The target is a transcriptional regulator of the PadR family, a group of DNA-binding proteins. The site combines helical surface, rich in glycine and nonpolar side chains, with a nearby loop of three consecutive arginines.

Target sequence: MKQRIKPFLPLSPASLHILLALAAEDLHGYGIMQEIARQSAGQYKIGPGTLYDNLKKLVGQGLVEETASRSATSDPRRRYYRLKALGRGVLVADIKRLTGVLREARTRLRVLKPRRA

The binder is an antibody Fv, starting from: VH: QVQLQESGPGLVKPSETLSLTCTVSGYSILSGYGWGWIRQPPGKGLEWIGSIYGIDLTLYNPSLKTRVTISVDTSKNQFSLKLSSVTAADTAVYYCARLTESTDPFTGNWSLDIDIWGQGTMVTVSS VL: QSALTQPPSASGSPGQSVTISCTGTSSDIGGNNLVSWYQQHPGKAPKLMIYEVSKRPSGVPDRFSGSKSGNTASLTVSGLQAEDEADYYCSSLDSNFNLVFGGGTKLTVL

Here is the predicted structure of the unmutated complex.
Amino acid sequence: MKQRIKPFLPLSPASLHILLALAAEDLHGYGIMQEIARQSAGQYKIGPGTLYDNLKKLVGQGLVEETASRSATSDPRRRYYRLKALGRGVLVADIKRLTGVLREARTRLRVLKPRRA
Amino acid sequence: QVQLQESGPGLVKPSETLSLTCTVSGYSILSGYGWGWIRQPPGKGLEWIGSIYGIDLTLYNPSLKTRVTISVDTSKNQFSLKLSSVTAADTAVYYCARLTESTDPFTGNWSLDIDIWGQGTMVTVSS
Amino acid sequence: QSALTQPPSASGSPGQSVTISCTGTSSDIGGNNLVSWYQQHPGKAPKLMIYEVSKRPSGVPDRFSGSKSGNTASLTVSGLQAEDEADYYCSSLDSNFNLVFGGGTKLTVL
């Protein structure tokens, strides 16, 4: 793990989901809220105040940046956010950490066989 | 005590832009609260227009989103509404509001409430 | 547009109890999205009476109570008084994070 990434790990749940929502495309704040809900199948919904506080932090940390609209048909009054190269590196590193946790959990918790349907 | 007061023209011509300002007293607009606009046509119900969190995170009612802009002036502790291309259907009492959210990470329950309302200002769209 | 359905009117005599319903769907009231109630006297701004289904802000008397079952929330006003004559609105979030209101209920004290 590179030393410049290590201080950001582990990501909070809010930060992890925000970075993951931005991994495929630039989004405005409402778009981030929708994508977080979609990715979690509704299990995690971020409130707009919580989103704002986390975006402000992530921008200040250099993980995310504010950007202009990518489309002529997009709403010019909305602020868009983009995952920066450092932010992508942090996201990948946190996913590697979580993959290790999941692997260990599967080993130690033993998967039960399905009951007869 | 926290107080919200709307100001702006009471009469707007069709096709022009409705512009209102809300002055927040007794509390910083850069807090963790949201700041929003709600309207009520005469004799009708309440309609949420949109809200802003901090200086730049906006949520807009989809039916109005192409015409609405909400912004903050931190130096004056104010937030504002611009609603473009107005028609008679935009005639209403306009309220500014402070919004509170709560989220329970264990149950997933969350809510968004208006805990402080301005006095309201009537805006008429007429020739 | 009213995503939440309220009866247009309700009435009761002084001292009685009146219950106002607010019906939505599994995407708002029936889900993890909680319900608030506002009171509005003629010519005045609304006032928050109930939040998080059943909680009262400071200064709201305990004769105002709220509940929720399935897709329906209820506001109960017990010990009805003349000043309770007003319009009452429920609100919730929808699945797209929009703040939505019921159509309103005019409560008349007979």

Binder residues are labelled heavy or light and numbered sequentially along each chain, not by an antibody scheme. All structures and binding effects here are inferred by computation rather than observed.

At the start, heavy Tyr53, Leu57, Leu59, Glu101 and Trp110 gather around the target stretch from Gly47 to Tyr52. Light Asn96 and Phe97 meet target Tyr30, and heavy Asp56 forms a salt bridge with target Arg79. Each variant is made from the best design so far, the incumbent, and compared with it.

## Heavy E101Y

For the heavy E101Y variant, binding at the interface is predicted to be worse. Heavy Glu101, in CDR-H3, lies against target Gly47 and Gly49 and hydrogen-bonds to Thr50 and to the backbone of Gly49 and Thr50. With tyrosine, the binder cannot be placed reliably. A carboxylate suits the exposed amides at the start of a helix, and a bulky phenol probably cannot stand in for it. Glutamate stays.

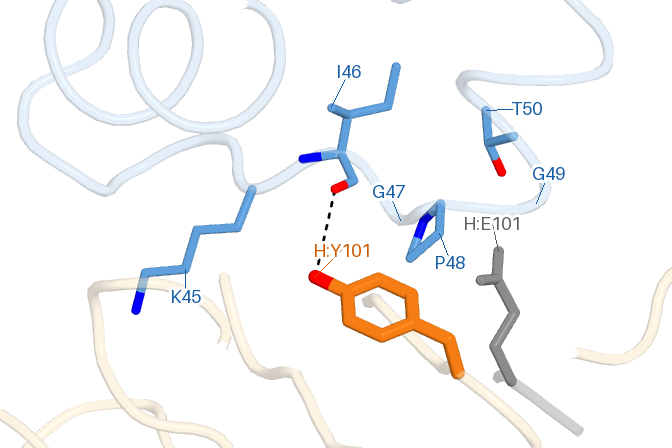
Heavy E101Y beside target Gly47, Gly49 and Thr50, with the old side chain gray, the new one orange and target residues blue. In every panel, a dashed line is a polar contact in that particular model; the discussion ignores those that don't recur across predictions.

## Heavy L59E

Heavy L59E leaves the binder's modelled hold looser than the incumbent's. Heavy Leu59, in CDR-H2, rests on target Tyr30 and Pro48, whereas the variant has no dependable bound arrangement. Burying a charge against these rings is probably costly, and leucine is kept.

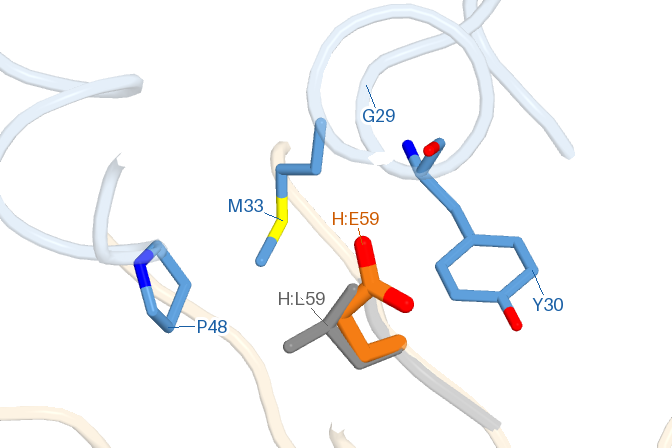
Heavy L59E, overlaid on the earlier pose, near target Tyr30, Met33 and Pro48.

## Light F97Q

The light F97Q variant's predicted affinity decreases. Light Phe97, in CDR-L3, spreads across target Tyr30, Met33, Gln34 and Lys45. How the glutamine variant sits is uncertain, but a flexible polar amide seems a poor substitute for a broad nonpolar face. The incumbent stands.

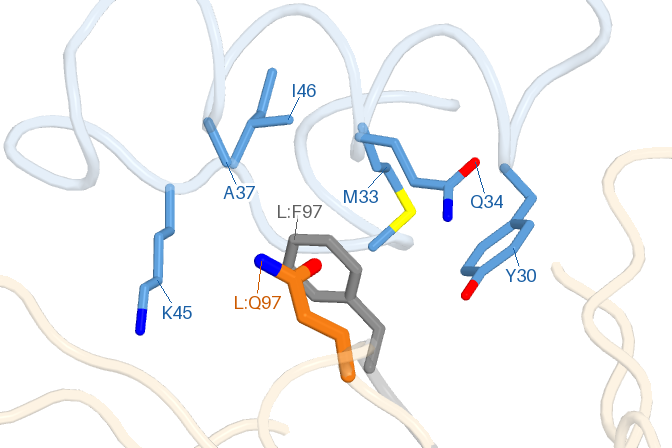
Light F97Q, overlaid on the earlier pose, near target Tyr30, Met33, Gln34 and Lys45.

## Heavy L57I

Against the incumbent, the heavy L57I variant wins on predicted affinity. Leucine at this CDR-H2 position touches target Gly29, Pro48, Leu51 and Tyr52, and isoleucine keeps only the last two. Its neighbours gain hydrogen bonds, however: heavy Asp56 to target Tyr81, and heavy Thr58 to target Arg78, including a backbone bond. Branching closer to the backbone may settle the loop where those bonds can form. The replacement is carried forward.

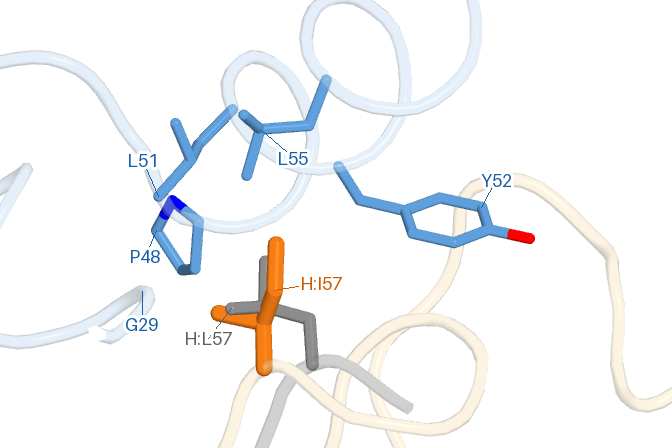
Heavy L57I among target Gly29, Pro48, Leu51 and Tyr52.

## Heavy L59V

For the heavy L59V variant, the interface is computed to bind less well. In the new incumbent, heavy Leu59 lies against target Met33 and Pro48; valine meets Tyr30 instead. Heavy Ile57 picks up target Gly29, but heavy Thr58 loses its backbone hydrogen bond with target Arg78. Valine is nonpolar but probably too short, so leucine remains.

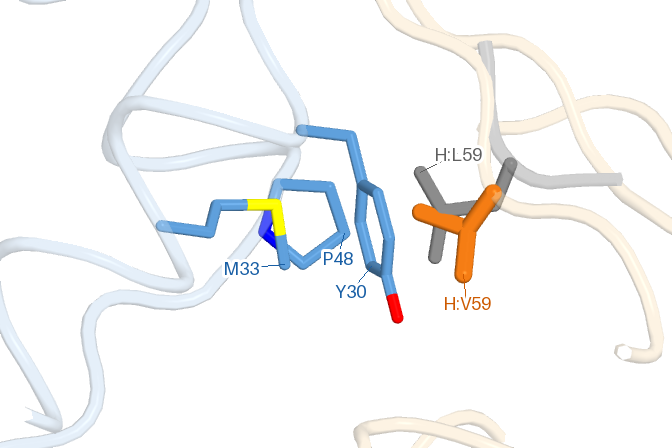
Heavy L59V beside target Tyr30, Met33 and Pro48.

## Heavy Y60N

Heavy Y60N is expected to loosen the hold on the target. Heavy Tyr60, in CDR-H2, leans on target Arg77, while asparagine finds no lasting contact. Heavy Thr69, in the framework, gains a hydrogen bond to that arginine, and heavy Asp56 no longer sits near the similarly charged target Glu66. Yet heavy Thr58 loses its hydrogen bonds to target Arg78, suggesting that the ring helps align the two loops. Tyrosine is retained.

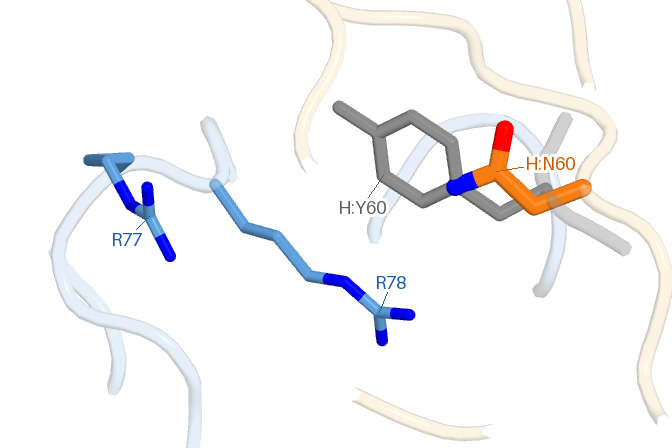
Heavy Y60N beside target Arg77 and Arg78.

## Heavy W110L

The heavy W110L variant's computed affinity increases greatly. Heavy Trp110, in CDR-H3, covers target Met33 and Lys45 through Pro48, and hydrogen-bonds to the Lys45 backbone. Leucine touches only target Gly47, and the close approach of heavy Asp56 to target Glu66 disappears. Less repulsion or less crowding may help, but the contacts do not readily explain so large a gain. This variant becomes the incumbent.

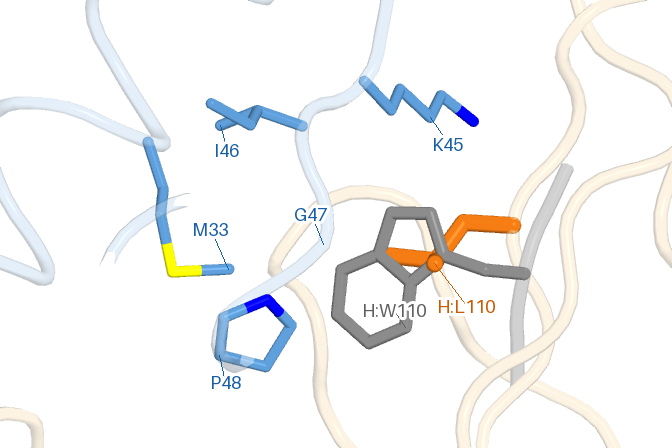
Heavy W110L beside target Met33 and Lys45 through Pro48.

## Heavy Y53Q

Against the incumbent, the heavy Y53Q variant loses heavily on predicted affinity. Heavy Tyr53, in CDR-H2, lies over target Pro48 and Gly49. With glutamine the binder shifts, the new side chain only grazes target Arg110, and heavy Thr69 leaves target Arg77. An aromatic ring fits well against proline and the exposed backbone of glycine, and probably anchors the pose. Tyrosine stays.

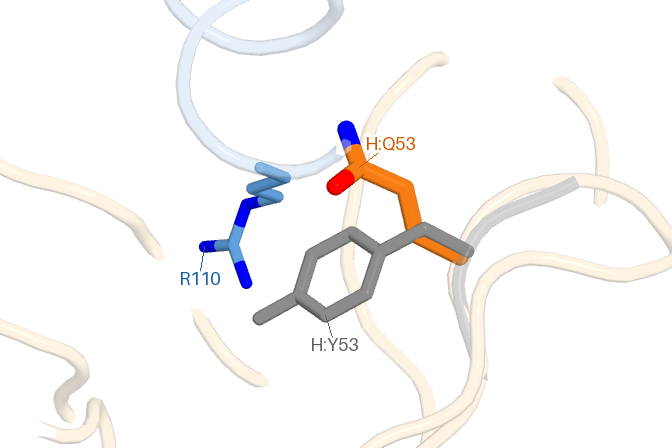
Heavy Y53Q near target Arg110, with the old binder overlaid on the new pose.

## Heavy G54Y

For the heavy G54Y variant, modelled binding is far worse. Heavy Gly54, in CDR-H2, just brushes target Tyr52, whereas tyrosine packs against it. Heavy Asp56 also gains a salt bridge to target Arg79, and heavy Ile57 reaches target Pro48. These added contacts do not explain the loss; perhaps the loop needs glycine's backbone freedom. The replacement is dropped.

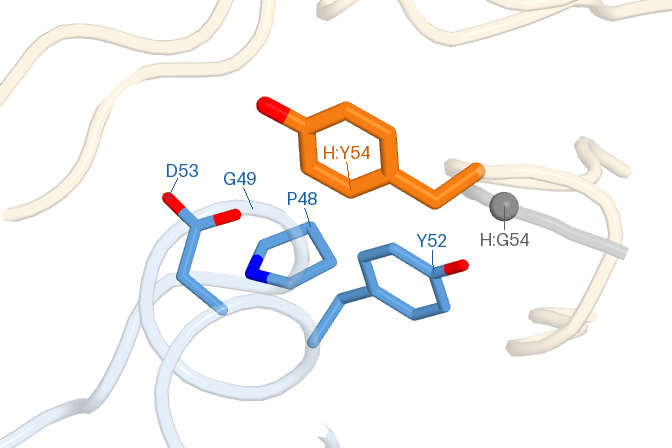
Heavy G54Y near target Pro48, Gly49, Tyr52 and Asp53.

## Light F97L

Light F97L leaves the predicted hold weaker than the incumbent's. Light Phe97 contacts target Tyr30, Met33 and Lys45, but leucine only skims Met33. Together with the glutamine result, this suggests that the patch needs a ring's breadth as well as nonpolar character. Phenylalanine is kept.

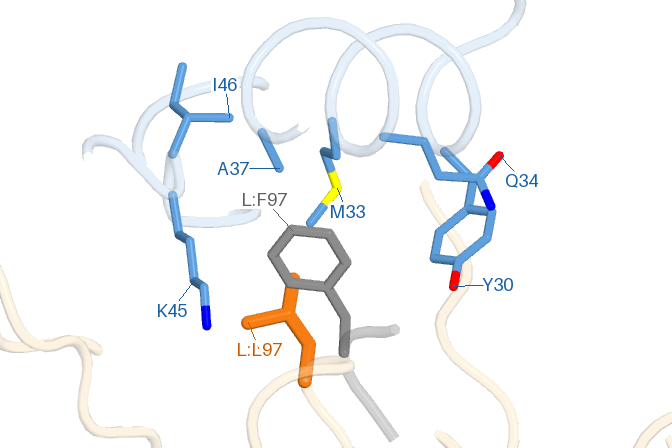
Light F97L beside target Tyr30, Met33 and Lys45.

## Heavy Y53K

The heavy Y53K variant's expected affinity falls sharply. The ring over target Pro48 and Gly49 is removed, and no trustworthy placement of the binder emerges. Lysine, like glutamine, is flexible and polar, which supports the inference that a flat face matters here. The incumbent is unchanged.

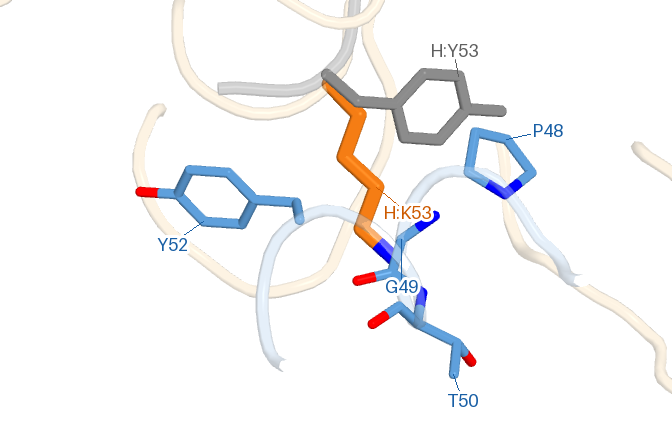
Heavy Y53K, overlaid on the earlier pose, near target Pro48, Gly49, Thr50 and Tyr52.

## Heavy L59W

Against the incumbent, the heavy L59W variant loses by a wide margin on computed affinity. Heavy Leu59 now nestles among target Tyr30, Met33 and Pro48, while tryptophan leaves the binding arrangement unresolved. The indole is probably too large for a space that also disfavors short valine and charged glutamate. Leucine stays.

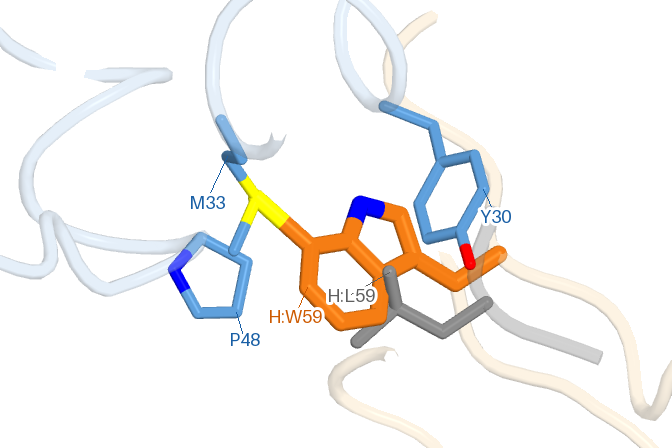
Heavy L59W beside target Tyr30, Met33 and Pro48.

## Heavy I57Y

For the heavy I57Y variant, the interface is predicted to bind far worse. Tyrosine keeps isoleucine's contacts with target Gly29, Leu51 and Tyr52 and adds Pro48. Heavy Leu110 gains target Lys45, light Phe97 gains target Gln34, and heavy Asp56 trades its hydrogen bond to target Tyr81 for a salt bridge to Arg79. Meanwhile, heavy Leu59 loses target Met33 and heavy Thr69 loses target Arg77. The ring may push its neighbours out of better positions, and isoleucine is retained.

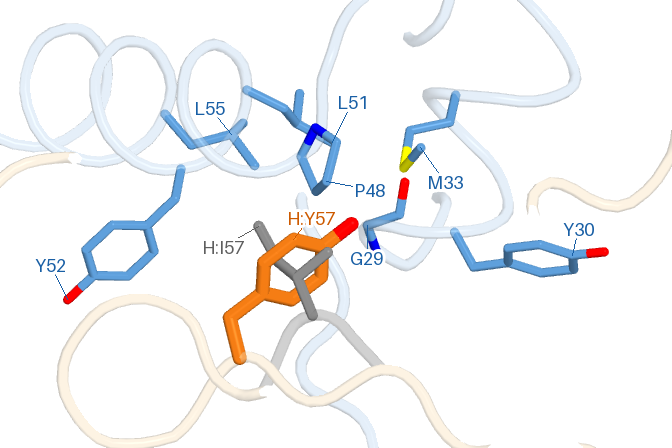
Heavy I57Y among target Gly29, Pro48, Leu51 and Tyr52.

## Heavy Y33K and I55R

Together, heavy Y33K and I55R leave the modelled hold tighter than the incumbent's. Heavy position 33, in CDR-H1, makes no consistent target contact as tyrosine or lysine. Heavy Ile55, in CDR-H2, scarcely reaches target Arg79, and arginine puts a like charge near it, which would normally repel. The contacts do not explain the gain, and neither replacement can be credited alone. Both are carried forward.

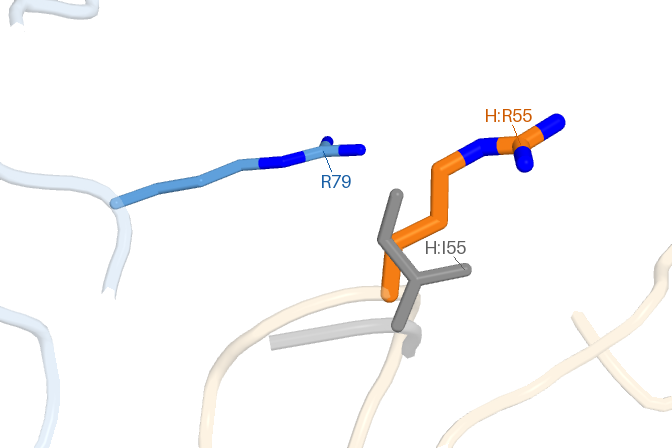
Heavy I55R beside target Arg79.

## The resulting design

The best design carries heavy Y33K, I55R, L57I and W110L. It is predicted to bind far better than the start, with a confidently modelled interface.

Final sequence: VH: QVQLQESGPGLVKPSETLSLTCTVSGYSILSGKGWGWIRQPPGKGLEWIGSIYGRDITLYNPSLKTRVTISVDTSKNQFSLKLSSVTAADTAVYYCARLTESTDPFTGNLSLDIDIWGQGTMVTVSS VL: QSALTQPPSASGSPGQSVTISCTGTSSDIGGNNLVSWYQQHPGKAPKLMIYEVSKRPSGVPDRFSGSKSGNTASLTVSGLQAEDEADYYCSSLDSNFNLVFGGGTKLTVL

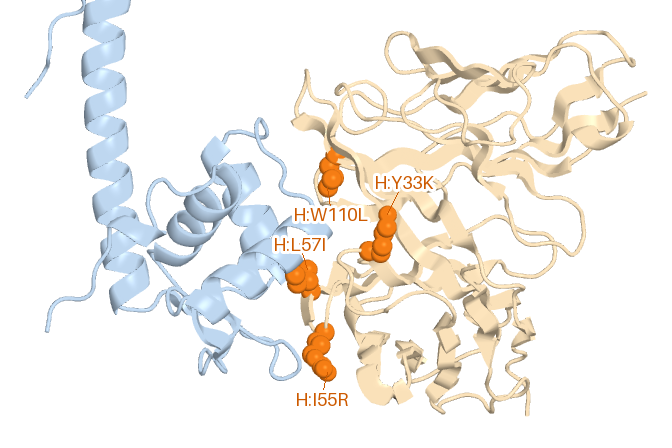
The final complex, with the target pale blue, the binder pale orange and side chains that differ from the start as orange spheres.

Around target Gly47 to Tyr52, the predictions favor an aromatic ring at heavy 53, a hydrogen-bonding carboxylate at heavy 101, and medium aliphatic side chains: isoleucine at heavy 57 and leucine at heavy 59 and 110. They favor phenylalanine at light 97 against target Tyr30 and Met33, and glycine at heavy 54. Along the target's arginine loop and Tyr81, they favor keeping heavy Tyr60 and the hydrogen bonds of heavy Asp56 and Thr58. Heavy Lys33 and Arg55 are supported only as a pair.

The predictions disfavor large rings at heavy 54, 57, 59, 101 and 110, a shorter or acidic side chain at heavy 59, and loss of the rings at heavy 53, heavy 60 and light 97. On this target, they favor a well-fitting side chain over one that simply touches more residues.